Interviewer: The target is the SRA1/Sec31 domain-containing protein from fabids, possibly one domain of it, and the binder is a nanobody.

Target sequence: MSHQKSVITTLTRLFNETSEALGGARANPGKKREIEDNSRKIGALFAKLNSGDISRNAADKLVQLCQALDNGDFGTALQIQVLLTTSEWDECNFWLATLKRMIKTRQNVRL

Starting nanobody, numbered sequentially along the chain: QVQLVESGGGLVQAGGSLRLSCAASGFTGSIDVEHWYRQAPGKEREWVAAIQAETGTRHYADSVKGRFTISRDNAKNTVYLQMNSLKPEDTAVYYCNVLVETSKFELSKYWGQGTQVTVSS

Predicted structure:
């Protein structure tokens, strides 16, 4: 079982659901900039996952975060996002704020 | 200007207690997470505890669980670290750190200057 493939699958779903919550193709310019920034930041994370250029600690936390997202447990996902800021900051800061925002946006969607 | 002012450090015998404080001011944005870190002589800085500002959820490093308690006074924008059952191994400079959400796309870390904690046997 590929943990990296599972993370990419879950975060792609999160990105798609967040993008739709922001308006998708009909998003206003501010929301379009947000969608574009989310895409860029998550794409950078995916590139590191695909190349194996990610520490074991960060990868393990991302797996746990994605398992929480798959269960609809956004509170736990946000707690794990906080833990990435504690010891993985230098590696992860580029996409950490984006990850937080997408999780919070998804949490606020009643679907 | 972001300012983080730590206080409460000092010299204490093993088994004793200290309470550290960190007052935060001057930030533009919202506090996301407040942390305590420590750095012992000749060692890398290590994380000790965190509190999420929105939920009050607390997190601890394994080495301090059960002995240290992080808490927050929302009215004063002040975070505390209650340190009980102190050991010589807890001797370090303790740093306050605040994660601030400065824009939709960015978190920024701000650091205090540190307060010395010395635990003697």

Designer: The structures and the effects of every change are computed, the effects from scores of the modelled interface; none of it is measured by experiment.

Interviewer: Start with T to L at position 57 in CDR2 and K to F at position 109 in CDR3. True or false: this variant would outperform the parent sequence in binding the target.

Designer: False, it is predicted to underperform by a wide margin, so the parent sequence stays. In the parent, T57 only grazes the target's Q79, while K109 hydrogen-bonds to the backbone of the target's T85 and lies against its W89. The variant's modelled pose is too uncertain to read new contacts from. A likely factor is that phenylalanine can't replace lysine's hydrogen bond, though the two mutations aren't separated.

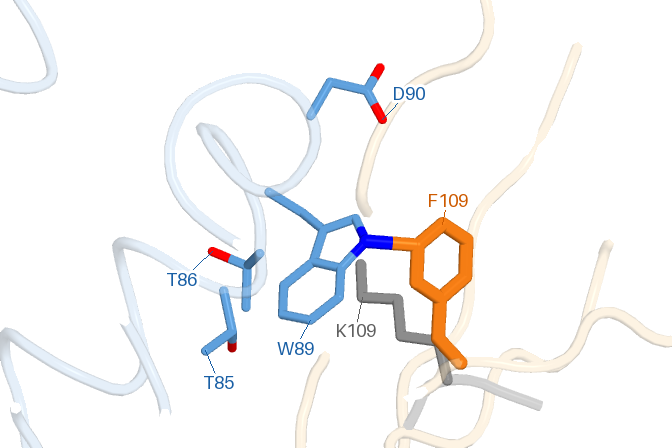
K to F at position 109 near the target's T85, T86, W89 and D90, with the old side chain in gray, the new one in orange and the target in blue. Only one of the repeated predictions is pictured each time, with dashes for its possible hydrogen bonds; the text follows the consensus of the predictions, so the two can differ.

Interviewer: Next, three mutations: D to Q at position 32 in CDR1, E to L at position 54 in CDR2, and L to H at position 99 in CDR3. Does this variant make the binder bind the target better?

Designer: No, it is predicted to bind far worse, and the parent sequence is kept. D32 forms a salt bridge with the target's K100, E54 forms one with the target's K104, and L99 nestles against T85 and W89. No reliable placement emerges for the replacements. Removing two negative charges that face target lysines probably hurts, but the share owed to each mutation is unknown.

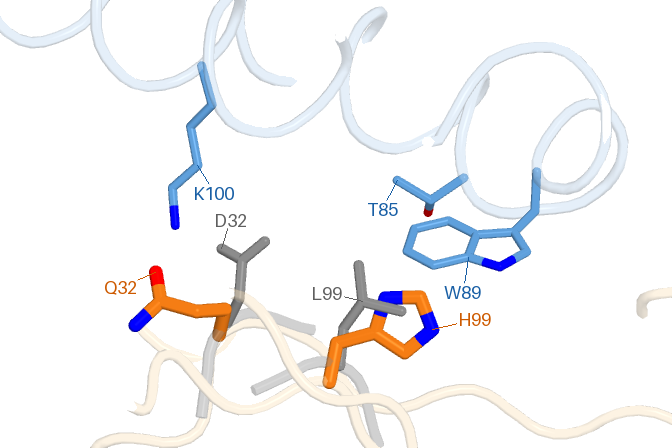
L to H at position 99 and D to Q at position 32, laid onto the parent's pose, near the target's T85, W89 and K100.

Interviewer: Now E to P at position 106, together with K to F at position 109, both in CDR3. Would you expect that to help the binder engage the target?

Designer: No, it is expected to hinder engagement badly, so nothing carries forward. E106 has no lasting contact in this parent, whereas K109 has its hydrogen bond to the T85 backbone and its packing against W89. The variant's pose can't be trusted, so its contacts stay unknown. The loss of lysine's polar, charged end is again a plausible factor, but proline's rigidity could matter too.

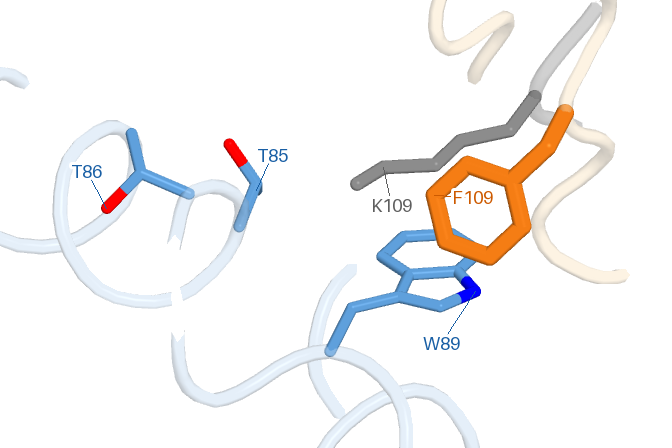
K to F at position 109, laid onto the parent's pose, near the target's T85, T86 and W89.

Interviewer: What about H to K at position 59 in CDR2 and L to K at position 107 in CDR3? Is this variant likely to be stickier toward the target?

Designer: No, it is predicted to be much less sticky, and the parent sequence is unchanged. H59 rests on the target's Q79, and L107 sits against W89 and A97. With both lysines in place, the model finds no dependable arrangement. I'd infer that a charged side chain suits the largely hydrophobic surface facing position 107 poorly, though H59K may contribute.

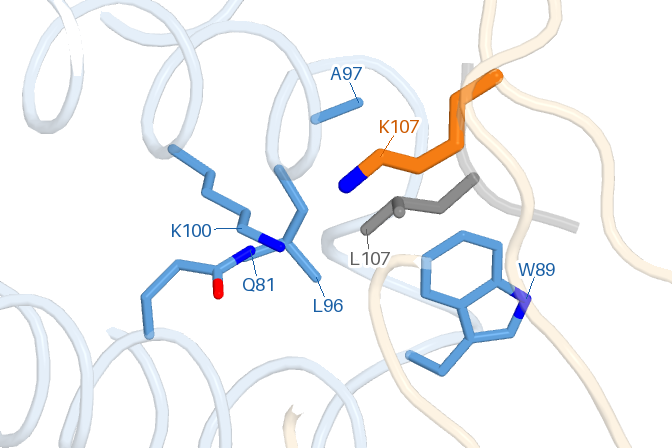
L to K at position 107 near the target's Q81, W89, L96, A97 and K100.

Interviewer: Take E to M at position 34 in CDR1, A to L at position 50 in CDR2, and K to R at position 109 in CDR3. Would one anticipate this variant to bind the target less well than the parent sequence?

Designer: No, better binding is predicted, and all three mutations enter the parent sequence. Position 34 has no lasting target contact before or after. A50 has none either, but L50 reaches the target's V82. R109 keeps both of lysine's contacts, the hydrogen bond to the T85 backbone and the packing on W89. Unchanged H35 also gains a hydrogen bond and packing with T85. The new hydrophobic contact at V82 may help, but the three mutations are only seen together.

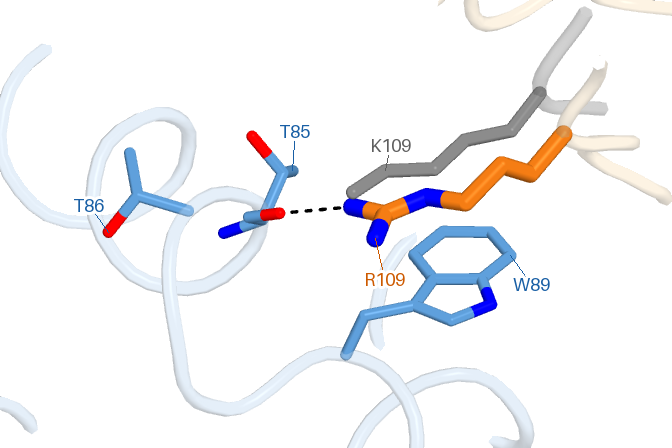
K to R at position 109 near the target's T85, T86 and W89.

Interviewer: From that new parent, L to D at position 50 in CDR2 and K to S at position 104 in CDR3. Would this variant disrupt binding to the target?

Designer: Yes, binding is predicted to be severely disrupted, so L50 and K104 remain. L50 packs against V82. The binder's K104 pairs with the target's E34 in a salt bridge, and its backbone hydrogen-bonds to R101. The variant yields no trustworthy pose. Aspartate puts a charge against hydrophobic V82, which is a likely problem, while serine gives up the charge that pairs with E34.

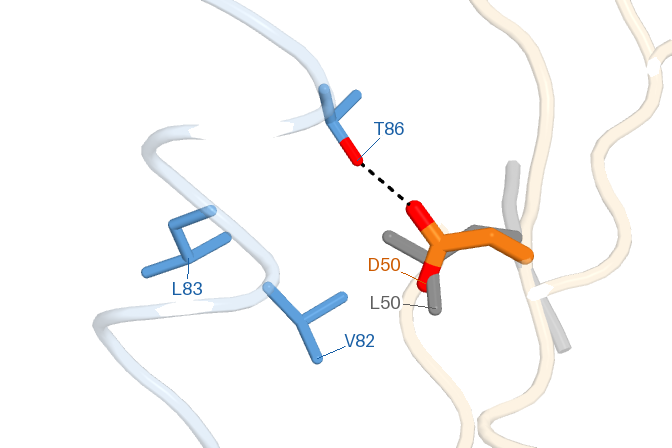
L to D at position 50 near the target's V82, L83 and T86.

Interviewer: Then V to W at position 33 in CDR1 with L to F at position 99 in CDR3. True or false: this variant would outperform the parent sequence.

Designer: False, it is predicted to fall far short, and the parent sequence holds. V33 touches V82, and L99 fills in against T85 and W89. Where the larger side chains would settle is unclear in the model. Both are bulkier than what they replace, so crowding is a reasonable guess, but the contacts can't confirm it.

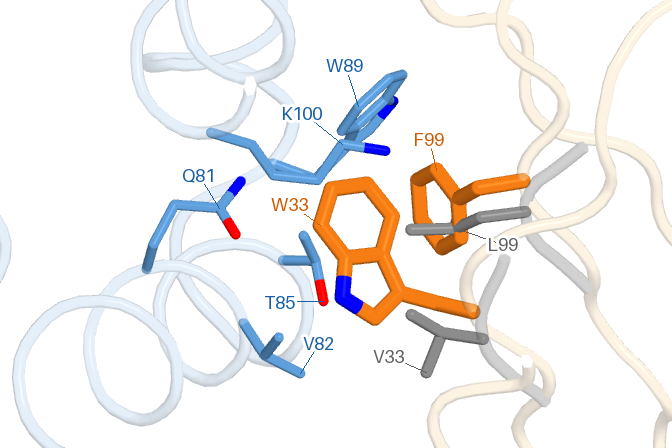
V to W at position 33 and L to F at position 99 near the target's Q81, V82, T85, W89 and K100.

Interviewer: Now three again: L to I at position 50 and T to S at position 57, both in CDR2, plus F to L at position 105 in CDR3. Do they make the binder bind the target better?

Designer: No, they are predicted to make binding far worse, and none is adopted. L50 sits on V82, and T57 has no lasting contact. F105 packs against the target's E34, D37 and R101, with its backbone hydrogen-bonded to K41. The variant's pose is unreliable. These are fairly mild substitutions, and the contacts don't explain so large a predicted drop.

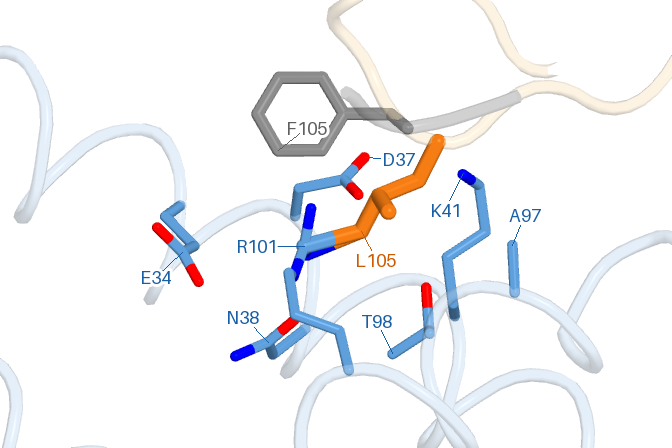
F to L at position 105 near the target's E34, D37, N38, K41, A97, T98 and R101.

Interviewer: Keep F to L at position 105, but pair it with R to N at position 109, also in CDR3. Would you expect that to help the binder engage the target?

Designer: No, it is expected to hinder engagement, though less drastically, so the parent sequence stands. L105 keeps only R101 from F105's set of contacts. N109 still packs on W89 but loses the hydrogen bond to the T85 backbone. Elsewhere, H35 loses its packing on T85 and T86, and the binder's K104 loses its backbone hydrogen bond to R101. Asparagine is shorter than arginine and uncharged, which may account for part of the loss.

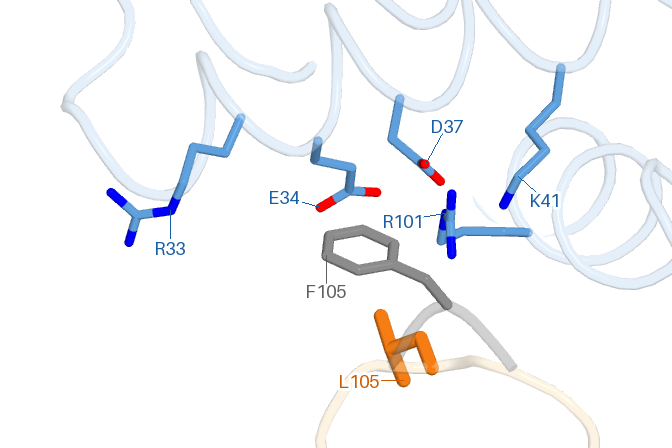
F to L at position 105 near the target's R33, E34, D37, K41 and R101.

Interviewer: How about Q to V at position 52 in CDR2 and L to Y at position 107 in CDR3? Is this variant likely to be stickier toward the target?

Designer: Yes, it is predicted to be stickier, and both mutations join the parent sequence. V52 still packs on V82, as Q52 does. Y107 keeps the contacts with W89 and A97, and adds L96 and a hydrogen bond to Q81. R109 trades its hydrogen bond to the T85 backbone for a salt bridge with D90, and the binder's K104 loses its backbone hydrogen bond to R101. Tyrosine combines an aromatic ring with a polar group, which plausibly suits this mixed patch.

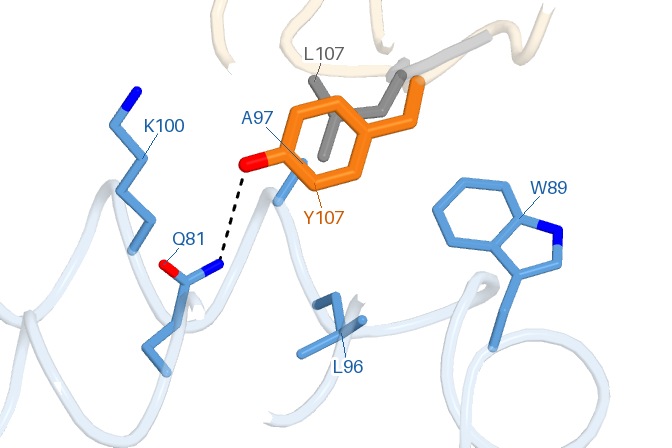
L to Y at position 107 near the target's Q81, W89, L96, A97 and K100.

Interviewer: With that parent, F to Y at position 105 and Y to F at position 107, both in CDR3. Would one anticipate weaker binding than the parent sequence gives?

Designer: Yes, weaker binding is predicted, so F105 and Y107 stay. F105 now packs on R101 alone, and Y105 makes only marginal contact with A97, T98 and R101. F107 retains W89, L96 and A97 but loses the hydrogen bond to Q81, since phenylalanine lacks tyrosine's hydroxyl; that may be part of the cost. V33 also loses V82, while R109 gives up D90 and regains its hydrogen bond to the T85 backbone.

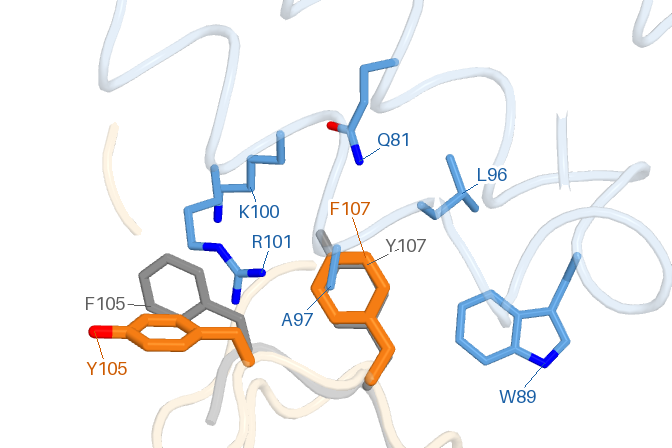
Y to F at position 107 and F to Y at position 105 near the target's Q81, W89, L96, A97, K100 and R101.

Interviewer: Next, L to M at position 99 and E to Q at position 101, again in CDR3. Would this variant disrupt binding to the target?

Designer: Yes, binding is predicted to be weakened, and the parent sequence remains. M99 keeps L99's packing on T85 and W89. E101 has a salt bridge with the target's K100, and uncharged Q101 cannot keep it, a likely contributor. Y107 also loses Q81, W89 and L96. New contacts from Y37 to T86, the binder's K104 to E34, and R109 to the T85 backbone don't make up for this in the prediction.

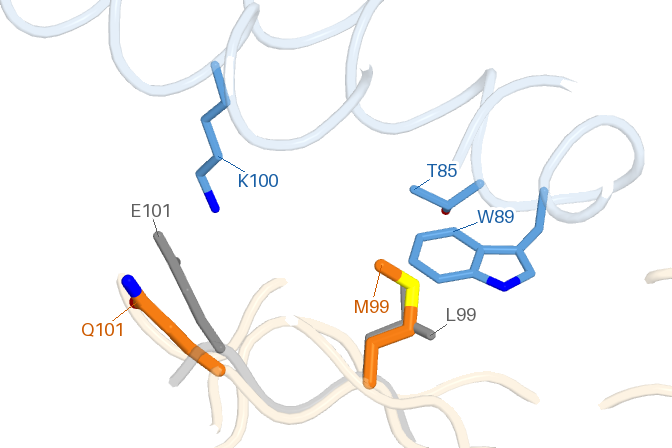
L to M at position 99 and E to Q at position 101 near the target's T85, W89 and K100.

Interviewer: Try K to R at position 104 and R to W at position 109 in CDR3. True or false: this variant would outperform the parent sequence.

Designer: False, a large predicted loss leaves the parent sequence in place. The binder's K104 has no lasting contact in this parent, while R109 packs on W89 and forms a salt bridge with D90. The variant's pose is too doubtful to interpret. Tryptophan lacks the positive charge that pairs with D90, which probably matters, though K104R isn't tested apart from it.

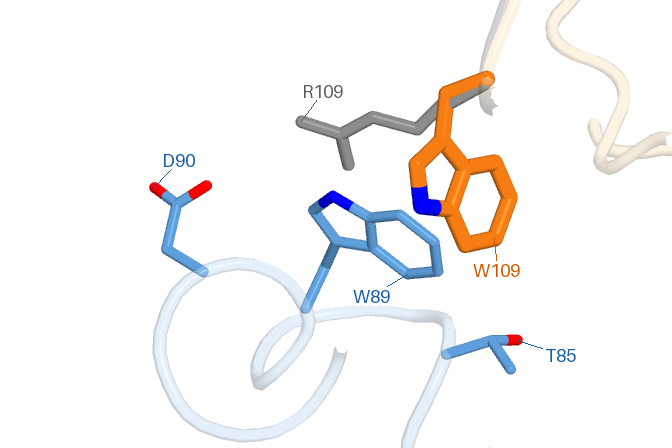
R to W at position 109, laid onto the parent's pose, near the target's T85, W89 and D90.

Interviewer: Now V to T at position 33 in CDR1 and F to S at position 105 in CDR3. Does this variant make the binder bind the target better?

Designer: Yes, predicted binding goes up, and both mutations are carried forward. T33 only brushes V82, where V33 packs. S105 keeps contact with R101 and gains hydrogen bonds to T98 from both its side chain and its backbone. There are losses too: H35 and Y37 give up hydrogen bonds at T85, and R109 gives up D90. Serine's small, polar side chain offers a hydrogen bond that phenylalanine's cannot, which may help explain the gain.

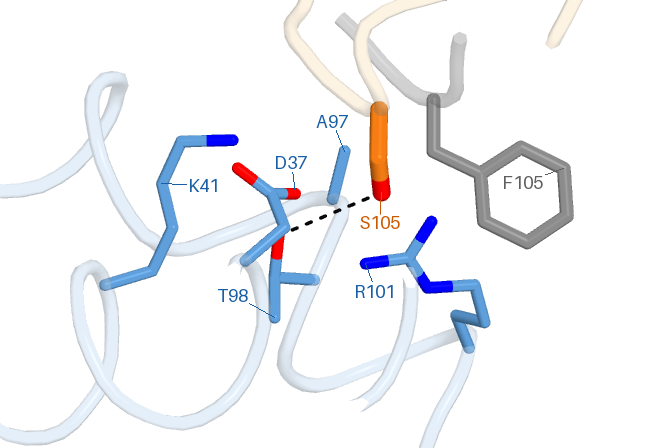
F to S at position 105 near the target's D37, K41, A97, T98 and R101.

Interviewer: On that parent, L to I at position 50 and E to G at position 54, both in CDR2. Would you expect this to help the binder engage the target?

Designer: No, it is expected to hinder engagement strongly, so neither is kept. I50 still packs on V82, but G54 has no side chain to hold E54's salt bridge with the target's K104, and that loss is the likelier culprit. S105 also loses both hydrogen bonds to T98, while R109 regains one to the T85 backbone.

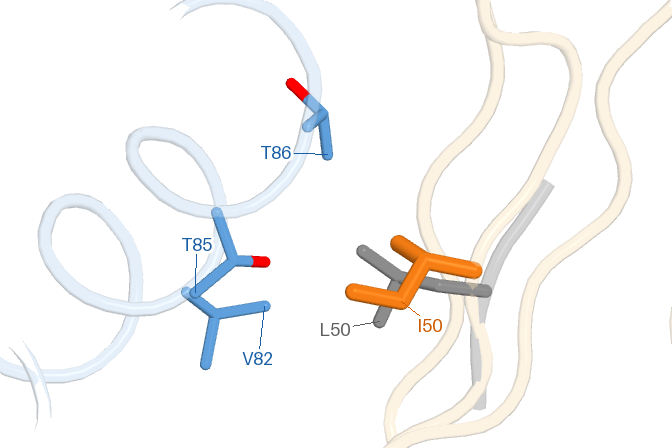
L to I at position 50 near the target's V82, T85 and T86.

Interviewer: And S to F at position 105 with Y to L at position 107 in CDR3? Is this variant likely to be stickier toward the target?

Designer: No, it is predicted to be less sticky, and the parent sequence is retained. F105 packs on R33, E34, D37 and R101, and its backbone bonds to K41, but the hydrogen bonds to T98 vanish. L107 keeps W89 and A97 yet loses L96 and the hydrogen bond to Q81. The binder's K104 gains contacts with E34 and R101, while E106 loses its salt bridge with K41. The lost polar contacts plausibly outweigh the added packing.

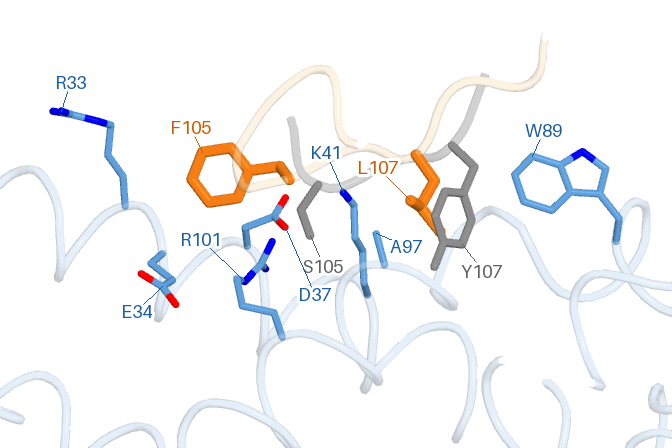
S to F at position 105 and Y to L at position 107 near the target's R33, E34, D37, K41, W89, A97 and R101.

Interviewer: Which sequence stands as the best overall?

Designer: The parent sequence carrying T33, M34, L50, V52, S105, Y107 and R109, predicted to bind far better than the starting nanobody: QVQLVESGGGLVQAGGSLRLSCAASGFTGSIDTMHWYRQAPGKEREWVALIVAETGTRHYADSVKGRFTISRDNAKNTVYLQMNSLKPEDTAVYYCNVLVETSKSEYSRYWGQGTQVTVSS

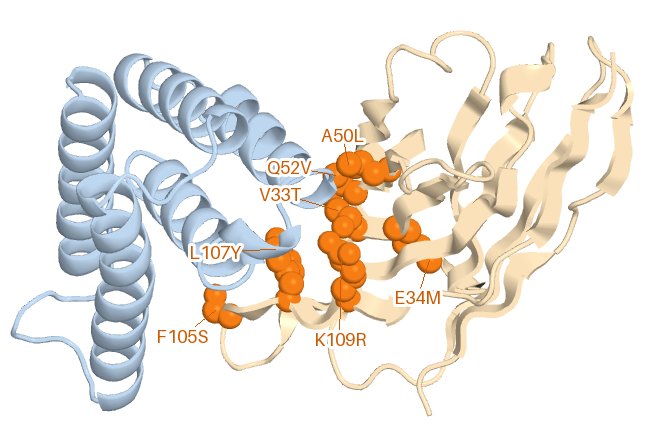
The whole complex, with the target in pale blue, the binder in pale orange and the side chains that differ from the start as orange spheres.

Interviewer: So what does this target want from a binder?

Designer: The predictions favor a hydrophobic center with charged and polar contacts around it. At the center, L99 packs on T85 and W89, and L50 and V52 pack on V82. Position 107 favors tyrosine, which covers W89, L96 and A97 and also bonds to Q81; leucine and phenylalanine there both appear in weaker variants, and lysine in a far weaker one.

Around that, acids suit the target's lysines: D32 and E101 at K100, E54 at K104, and E106 at K41. Position 109 favors a long, positive side chain against W89, as phenylalanine, tryptophan and asparagine all come with predicted losses. At position 105, small, polar serine looks better than phenylalanine.

The changes to avoid are neutralizing those acids, putting a charge against V82 or W89, and, more tentatively, adding bulk at positions 33 and 99. Every variant here combines mutations, so these are leanings rather than proven single effects.